# Side-chain edits in a minibinder against shikimate kinase

An arginine lay at the centre of the chosen site on shikimate kinase from Alphaproteobacteria, flanked by two more arginines and close to an aromatic patch. A 93-residue minibinder faced this surface with its second and third helices. All structures and effects on binding were computed, and none was measured.

Target sequence: MDKNIKASFDKSDGNSGETPDFVPDQPIVLVGLMGVGKTTVGRRLAKRLGLGFVDADEEIEQAAGLTVEEIFSRFGEDYFRDGERRVIARLMEGERQIIATGGGAFMNDETRALILEKAISIWLDADLETLVKRVARRNTRPLLKTGDPAKILAELAAVRNPVYATAHIHVTGNDSPHEITVEKIIEALQR

Starting binder: EYEEIKKKIDDFIESGGNTIKFTKEQGFFFFYETADFIKSMGLKDKISVSLQEKDDGTWDLNINYPKELKELLHYFLNIALASFIHWKKRKSQ

Backbone model:
């Protein structure tokens, strides 16, 4: 009896991990405030699950030939949200993949309804202190350039967290490393 | 096919004209996307869209719009182009 064959059958090897053998049939959509690490967590989760990864804001910018900031300043939020909805809809119709969304995407009723219908939505959450620390390091979001980041994030959280709470899965990654957040997501997907 | 349609869109916007010549498949896709955009954004009083078959088998997409909405329409048409390419790719699978 071949020793390698037996070890392969007895347990997962180092490259398959102990828990993540299940891959959902639906795309996975990450929602949450800026600073929670949606892109970093999303890329790592995709690697762990053998899925693709896309960032919806990057896809919008590539299609439009404009930055998110330029789209907001030229056309305003409502037209940005319409384009955002169209992009997110097409990303969910493609390959099974991890889709990171901008912090405001899930606030749009039509976009949220599509995500809840067609994807597994995951709210990545963190306490305000953690968000402020992470955002202070690299603030490029239009909303955060207008004032005190801590105040802006607190106000956004108060409005948005009740809506994010309608996502299928809630994962909190306060001070823990992003790899811990990835493990929590994988465990939640297997429930 | 992306570059072809992108050029048609860019030329349409730059010219200030009202018509884009498409294939049948392109024409129907962009007609329905534009109609949906007009409806979703409450623009029926400002933008109209129609589709007309031509004798040579091509289709004219006609969009009448005020000049101040030129950049918005360009933004929308670029989003719709990305959707068309994705739709074509998925259909071939």
């Amino acid at each position: 009896m071949d020793k390698n064959i037996k070890a392969s059958f007895d347990k997962s090897d180092g490259n398959s991990g102990e828990t993540p053998d299940f891959v959902p049939d639906q795309p996975i959509v990450l929602v949450g405030l800026m600073g929670v690490g949606k892109t970093t967590v999303g890329r790592r989760l995709a690697k762990r699950l053998g899925l693709g990864f896309v960032d919806a804001d990057e896809e919008i910018e590539q299609a439009a030939g404009l930055t998110v900031e330029e789209i907001f300043s030229r056309f305003g939020e409502d037209y940005f949200r319409d384009g955002e909805r169209r992009v997110i809809a097409r990303l969910m119709e493609g390959e099974r993949q991890i889709i990171a969304t901008g912090g405001g995407a899930f606030m749009n009723d039509e976009t949220r309804a599509l995500i809840l219908e067609k994807a597994i939505s995951i709210w990545l959450d963190a306490d305000l202190e953690t968000l402020v620390k992470r955002v202070a390091r690299r603030n490029t979001r239009p909303l955060l350039k207008t004032g005190d980041p801590a105040k802006i994030l607190a106000e956004l959280a108060a409005v948005r967290n009740p809506v994010y709470a309608t996502a299928h899965i809630h994962v909190t990654g306060n001070d823990s490393p992003h790899e811990i957040t990835v493990e929590k997501i994988i465990e939640a997907l297997q429930r | 096919e992306y570059e072809e349609i992108k050029k048609k869109i860019d030329d349409f916007i730059e010219s200030g004209g009202n018509t884009i010549k498409f294939t049948k498949e392109q024409g129907f896709f962009f007609f329905y996307e534009t109609a949906d955009f007009i409806k979703s954004m409450g623009l029926k009083d400002k933008i109209s869209v129609s589709l007309q078959e031509k004798d040579d088998g091509t289709w004219d997409l006609n969009i009448n719009y005020p000049k101040e909405l030129k950049e918005l329409l360009h933004y929308f048409l670029n989003i719709a182009l990305a959707s068309f390419i994705h739709w074509k790719k998925r259909k071939s699978q």

In the starting model, binder helix 2 met target Y79, D82, R85 and the central R86, while helix 3 ran from target F75 past V87 to R90 and E93. Each variant was compared with the parent sequence, meaning the best design up to that point.

## M41->H

Binder M41, in helix 2, rested against target Y79 and D82. With histidine there, computed binding went down, and methionine stayed. The ring kept both contacts and added a hydrogen bond to D82, which suggested that a polar bond did not make up for the fit of the flexible methionine.

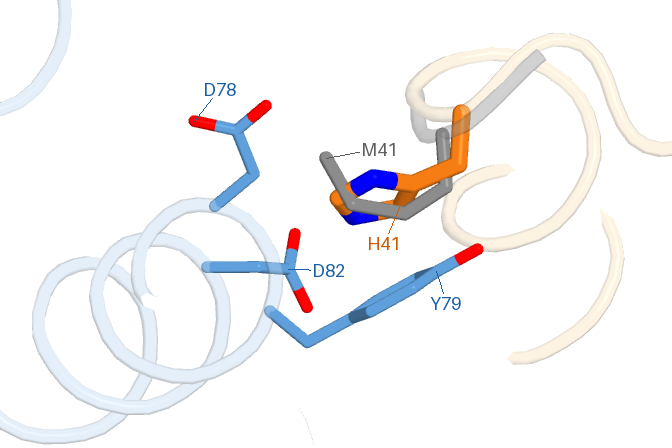
M41->H beside target D78, Y79 and D82, with the old side chain in gray, the new one in orange and target residues in blue. Throughout, dashed lines are the polar contacts of just the one model drawn; the text follows the consensus of the predictions, so the two can differ.

## S40->R

Binder S40, in helix 2, only grazed target D82, R85 and R86. Arginine brought a predicted gain and entered the parent sequence. It lay along target R85 and reached E110 to form a salt bridge, which probably outweighed the cost of placing a positive charge near R85 and R86.

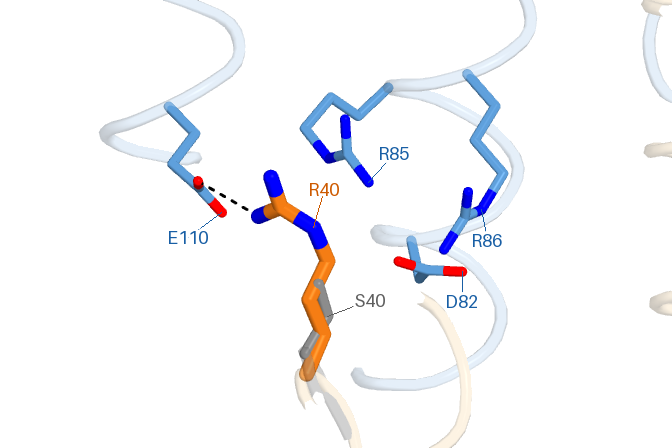
S40->R with target D82, R85, R86 and E110.

## E33->L

Binder E33, in helix 2, formed a salt bridge with target R86. The leucine variant was expected to be a much weaker binder and was dropped. It could not be placed reliably on the target, so its contacts were unknown. A hydrophobic group may have been a poor neighbour for the charged arginine.

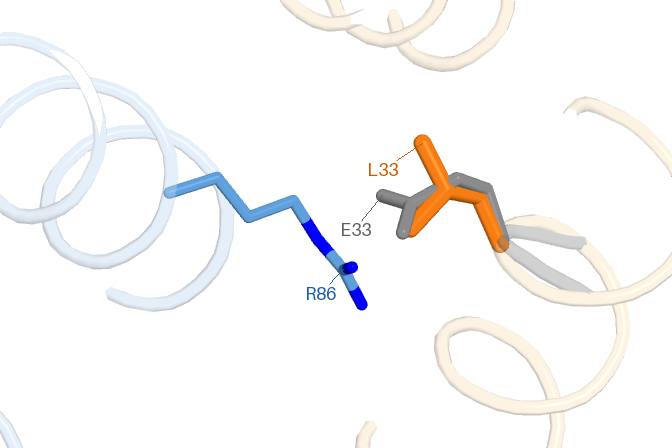
E33->L laid onto the parent's pose, with target R86.

## E33->D

Aspartate kept the charge with which binder E33 engaged target R86, on a shorter side chain. The result was a predicted loss, and glutamate stayed. The bridge survived, while binder R40 gained one to target D82 and binder H86 met target E93. However, binder D36 lost its bridge to target R85 and binder F76 left target R86, so the shorter reach may have shifted the interface unfavorably.

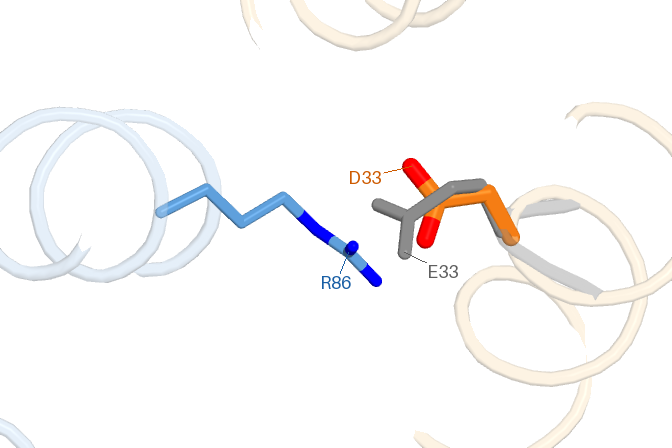
E33->D with target R86.

## E33->A

Alanine removed both the charge and most of the length that let binder E33 pair with target R86. Computed binding fell sharply, and the edit was discarded. No dependable bound arrangement emerged, leaving it unclear whether the missing salt bridge was responsible.

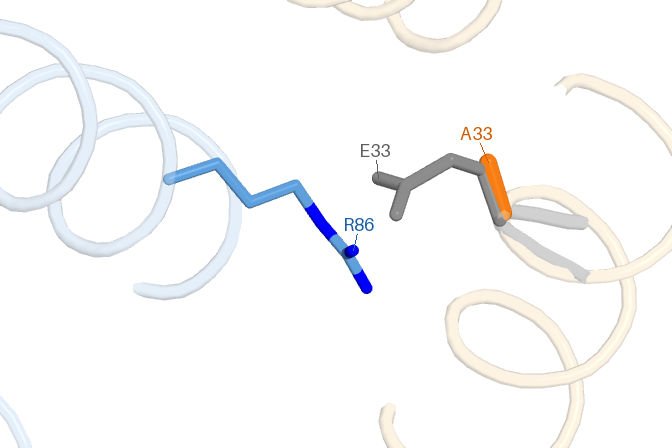
E33->A superimposed on the parent's pose, with target R86.

## K44->Q

Binder K44 sat in a loop and had no lasting contact with the target. Glutamine was predicted to be harmless but no improvement, so lysine stayed. The new residue also remained clear of the target, consistent with a position outside the interface.

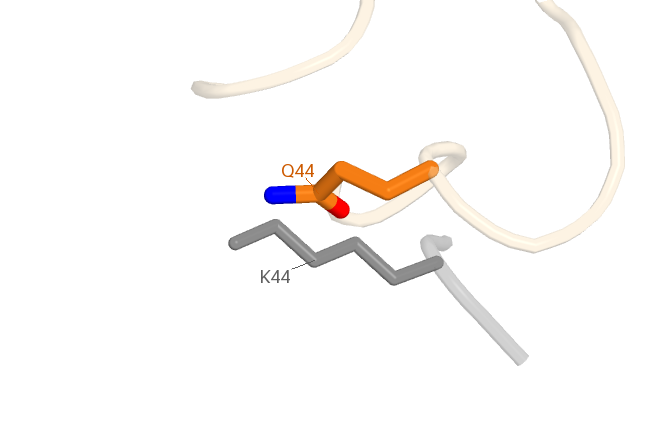
K44->Q, with no target residue near enough to draw.

## D36->E

Binder D36, in helix 2, formed salt bridges with target R85 and R86. Lengthening it to glutamate left computed binding about level, and the parent sequence stood. Both bridges persisted, suggesting that the arginine pair accepted either acid. New links from binder R40 to target D82 and from binder Y75 to the backbone of target Y79 brought no evident benefit.

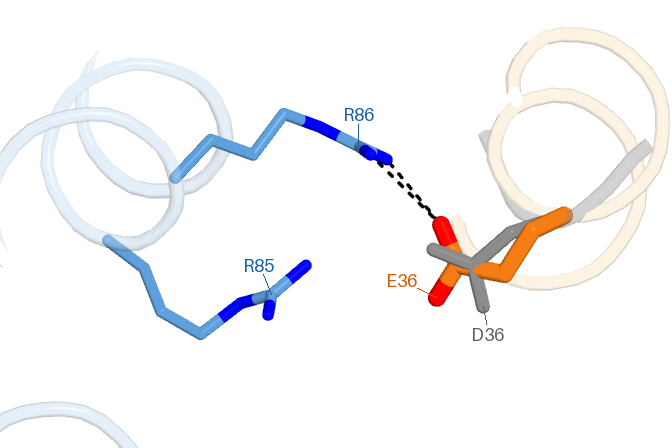
D36->E with target R85 and R86.

## Y75->R

Binder Y75, in helix 3, nestled against target A64, I71 and F75. Arginine was predicted to be very harmful and was rejected. The variant had no trustworthy placement, plausibly because a flexible, charged side chain could not replace an aromatic ring on this nonpolar patch.

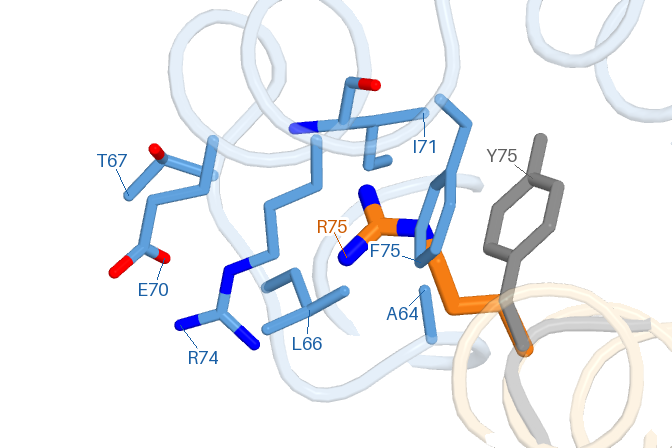
Y75->R laid onto the parent's pose, with target A64, L66, T67, E70, I71, R74 and F75.

## M41->L

In the parent sequence, binder M41 now touched target D78, Y79 and D82. Leucine was expected to make a weaker binder and was not kept. It contacted Y79 and D82 but not D78. Together with the histidine result, this pointed to a preference for the long, unbranched shape of methionine.

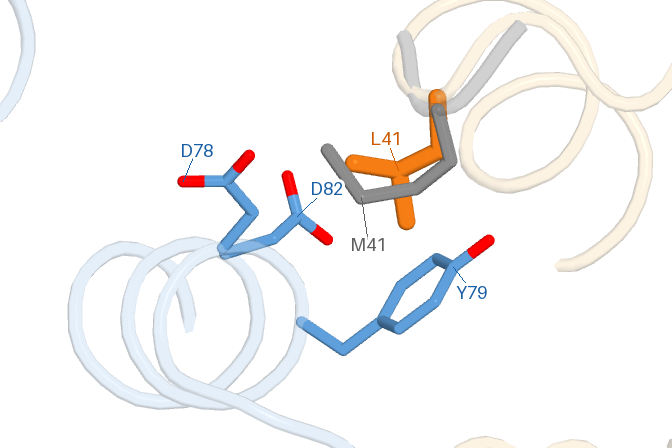
M41->L with target D78, Y79 and D82.

## A82->D

Binder A82, in helix 3, made only glancing contact with target A63 and R90. Aspartate gave neither a clear predicted gain nor a loss, and alanine stayed. The acid sat against both residues and formed a salt bridge with target R90, while binder Y75 gained a hydrogen bond to the backbone of target Y79. The cost of stripping water from the carboxylate may have cancelled these additions.

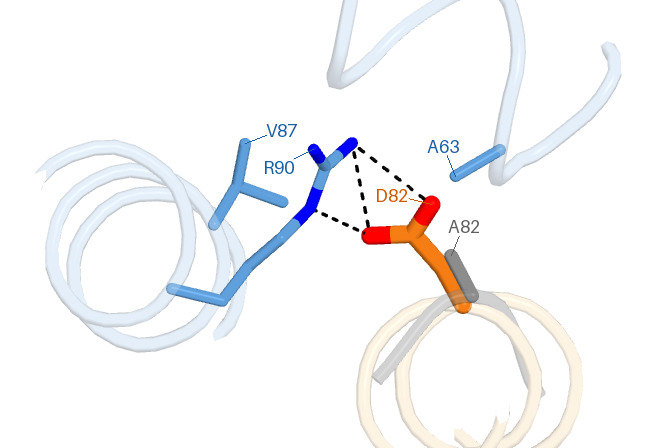
A82->D with target A63, V87 and R90.

## F37->R

Binder F37, in helix 2, leaned on target Y79. Arginine caused a large predicted loss and was set aside. It hydrogen-bonded to the backbone of target Y79 and paired with target D82, but also pressed against the like-charged R86. Binder Y75 and F76 gained contacts with target Y79, whereas binder D36 lost its bridge to target R85 and F76 lost contact with target R86. The new polar bonds apparently could not replace the aromatic packing.

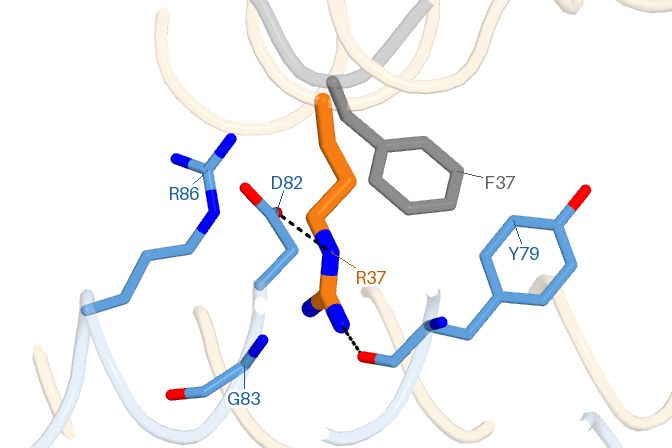
F37->R with target Y79, D82, G83 and R86.

## T23->D

Binder T23 occupied a loop with no persistent target contact. Computed binding hardly moved with aspartate, and the edit was not carried forward. The acid found no partner on the target either, which probably explained the indifference.

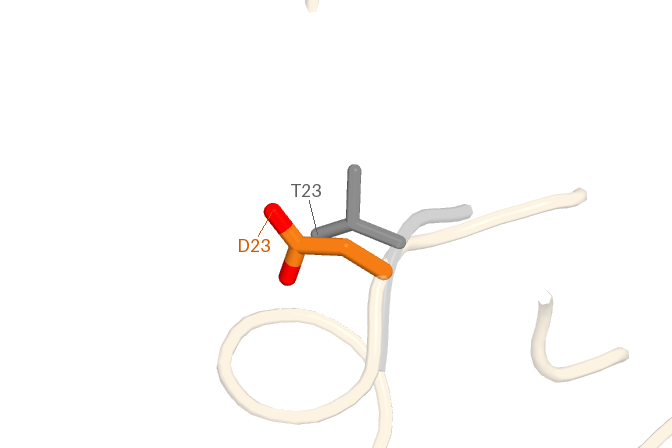
T23->D, with no target residue within drawing distance.

## F37->S

Serine replaced the ring that binder F37 held against target Y79 with a small polar group. Computed binding went down steeply, so phenylalanine remained. No reliable complex was obtained. As with arginine, the likely cause was loss of the ring, which may have supported the binder's own helices as well as covering Y79.

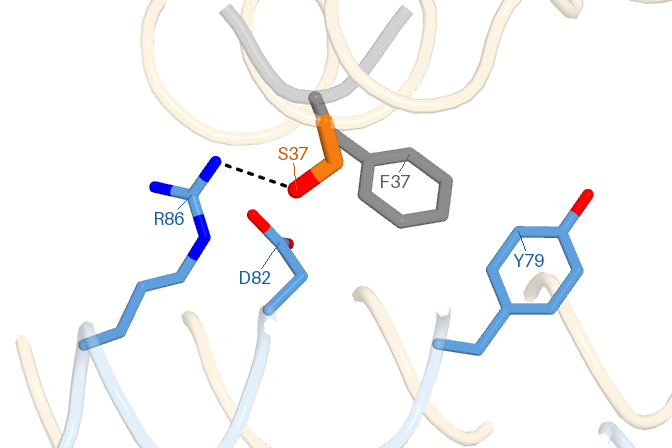
F37->S superimposed on the parent's pose, with target Y79, D82 and R86.

## S83->N

Binder S83, in helix 3, scarcely reached target R90. Asparagine was predicted to be helpful and joined R40 in the parent sequence. It lay against target R90 and hydrogen-bonded both to that residue and to the backbone of target R86. The longer side chain, with an amide that can donate and accept hydrogen bonds, seemed to span a gap that serine could not.

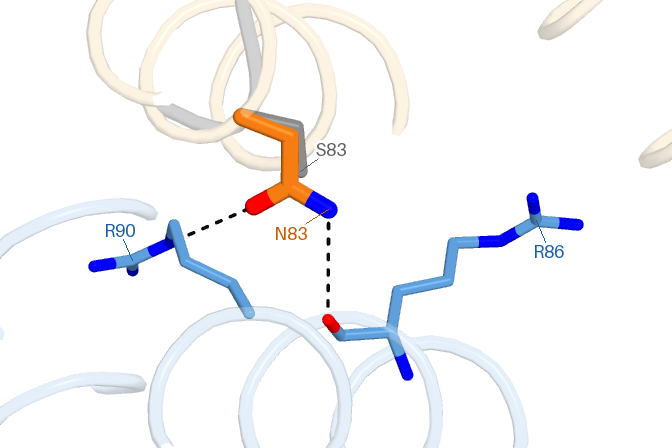
S83->N with target R86 and R90.

## E33->S

Binder E33 still formed its salt bridge with target R86 when it was exchanged for serine. Computed binding went up, and the edit was retained. Serine only brushed R86, so the contacts did not explain the result. A small hydroxyl group may have suited this position better than leucine, aspartate or alanine, but those were tested before binder N83 was present, and the background could also have mattered.

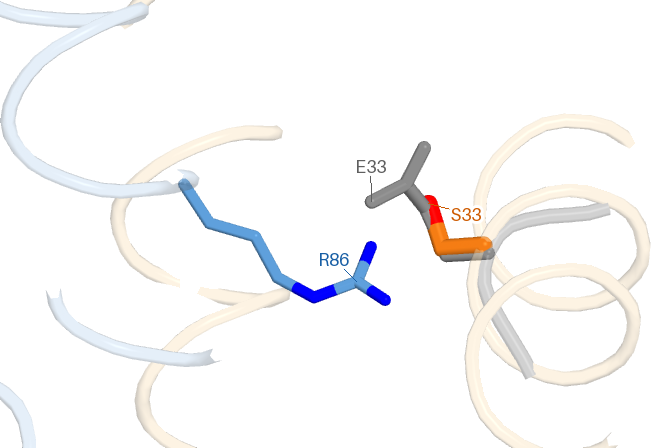
E33->S with target R86.

## R90->K

The binder's own R90, in helix 3, lay against target E93 and formed a salt bridge with it. Lysine was predicted to be neutral, and arginine stayed. The bridge remained, although the close packing disappeared, as did the hydrogen bond from binder H86 to the backbone of target R90. Either positive residue appeared adequate.

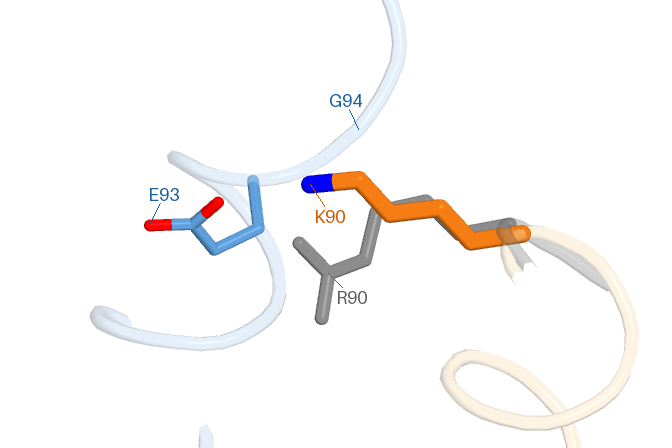
Binder R90->K with target E93 and G94.

## The final design

The best design carried E33->S/S40->R/S83->N. It had a confidently modelled interface and was expected to be a much stronger binder than the starting design.

Final binder: EYEEIKKKIDDFIESGGNTIKFTKEQGFFFFYSTADFIKRMGLKDKISVSLQEKDDGTWDLNINYPKELKELLHYFLNIALANFIHWKKRKSQ

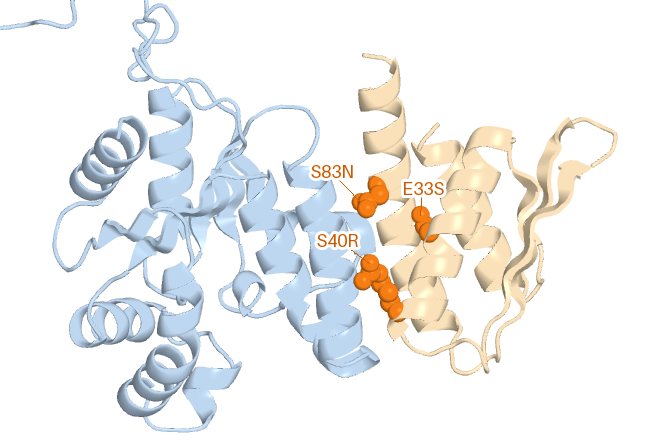
The final complex, with the target in pale blue, the binder in pale orange and the side chains changed by E33->S/S40->R/S83->N as orange spheres.

## What the predictions favored

On the nonpolar side of the site, the predictions favored aromatic rings at binder position 37, against target Y79, and at position 75, against target A64, I71 and F75. Methionine was preferred at 41. Binder L43, L72, F76 and I79 supplied further packing but were never varied.

Around the target's arginines, the predictions favored polar side chains of suitable reach: arginine at binder position 40 extending to target E110, and asparagine at 83 bonding to target R86 and R90. Either acid served at 36 opposite target R85 and R86, and either arginine or lysine at 90 opposite target E93. Position 33 was sensitive, yet with N83 present it did better with serine than with a salt-bridging glutamate.

The choices to avoid were arginine or serine at binder position 37, arginine at 75, histidine or leucine at 41 and, at least in the background tested, leucine, alanine or aspartate at 33. Loop edits at 23 and 44 made little difference, and an extra salt bridge or hydrogen bond did not by itself ensure a predicted gain.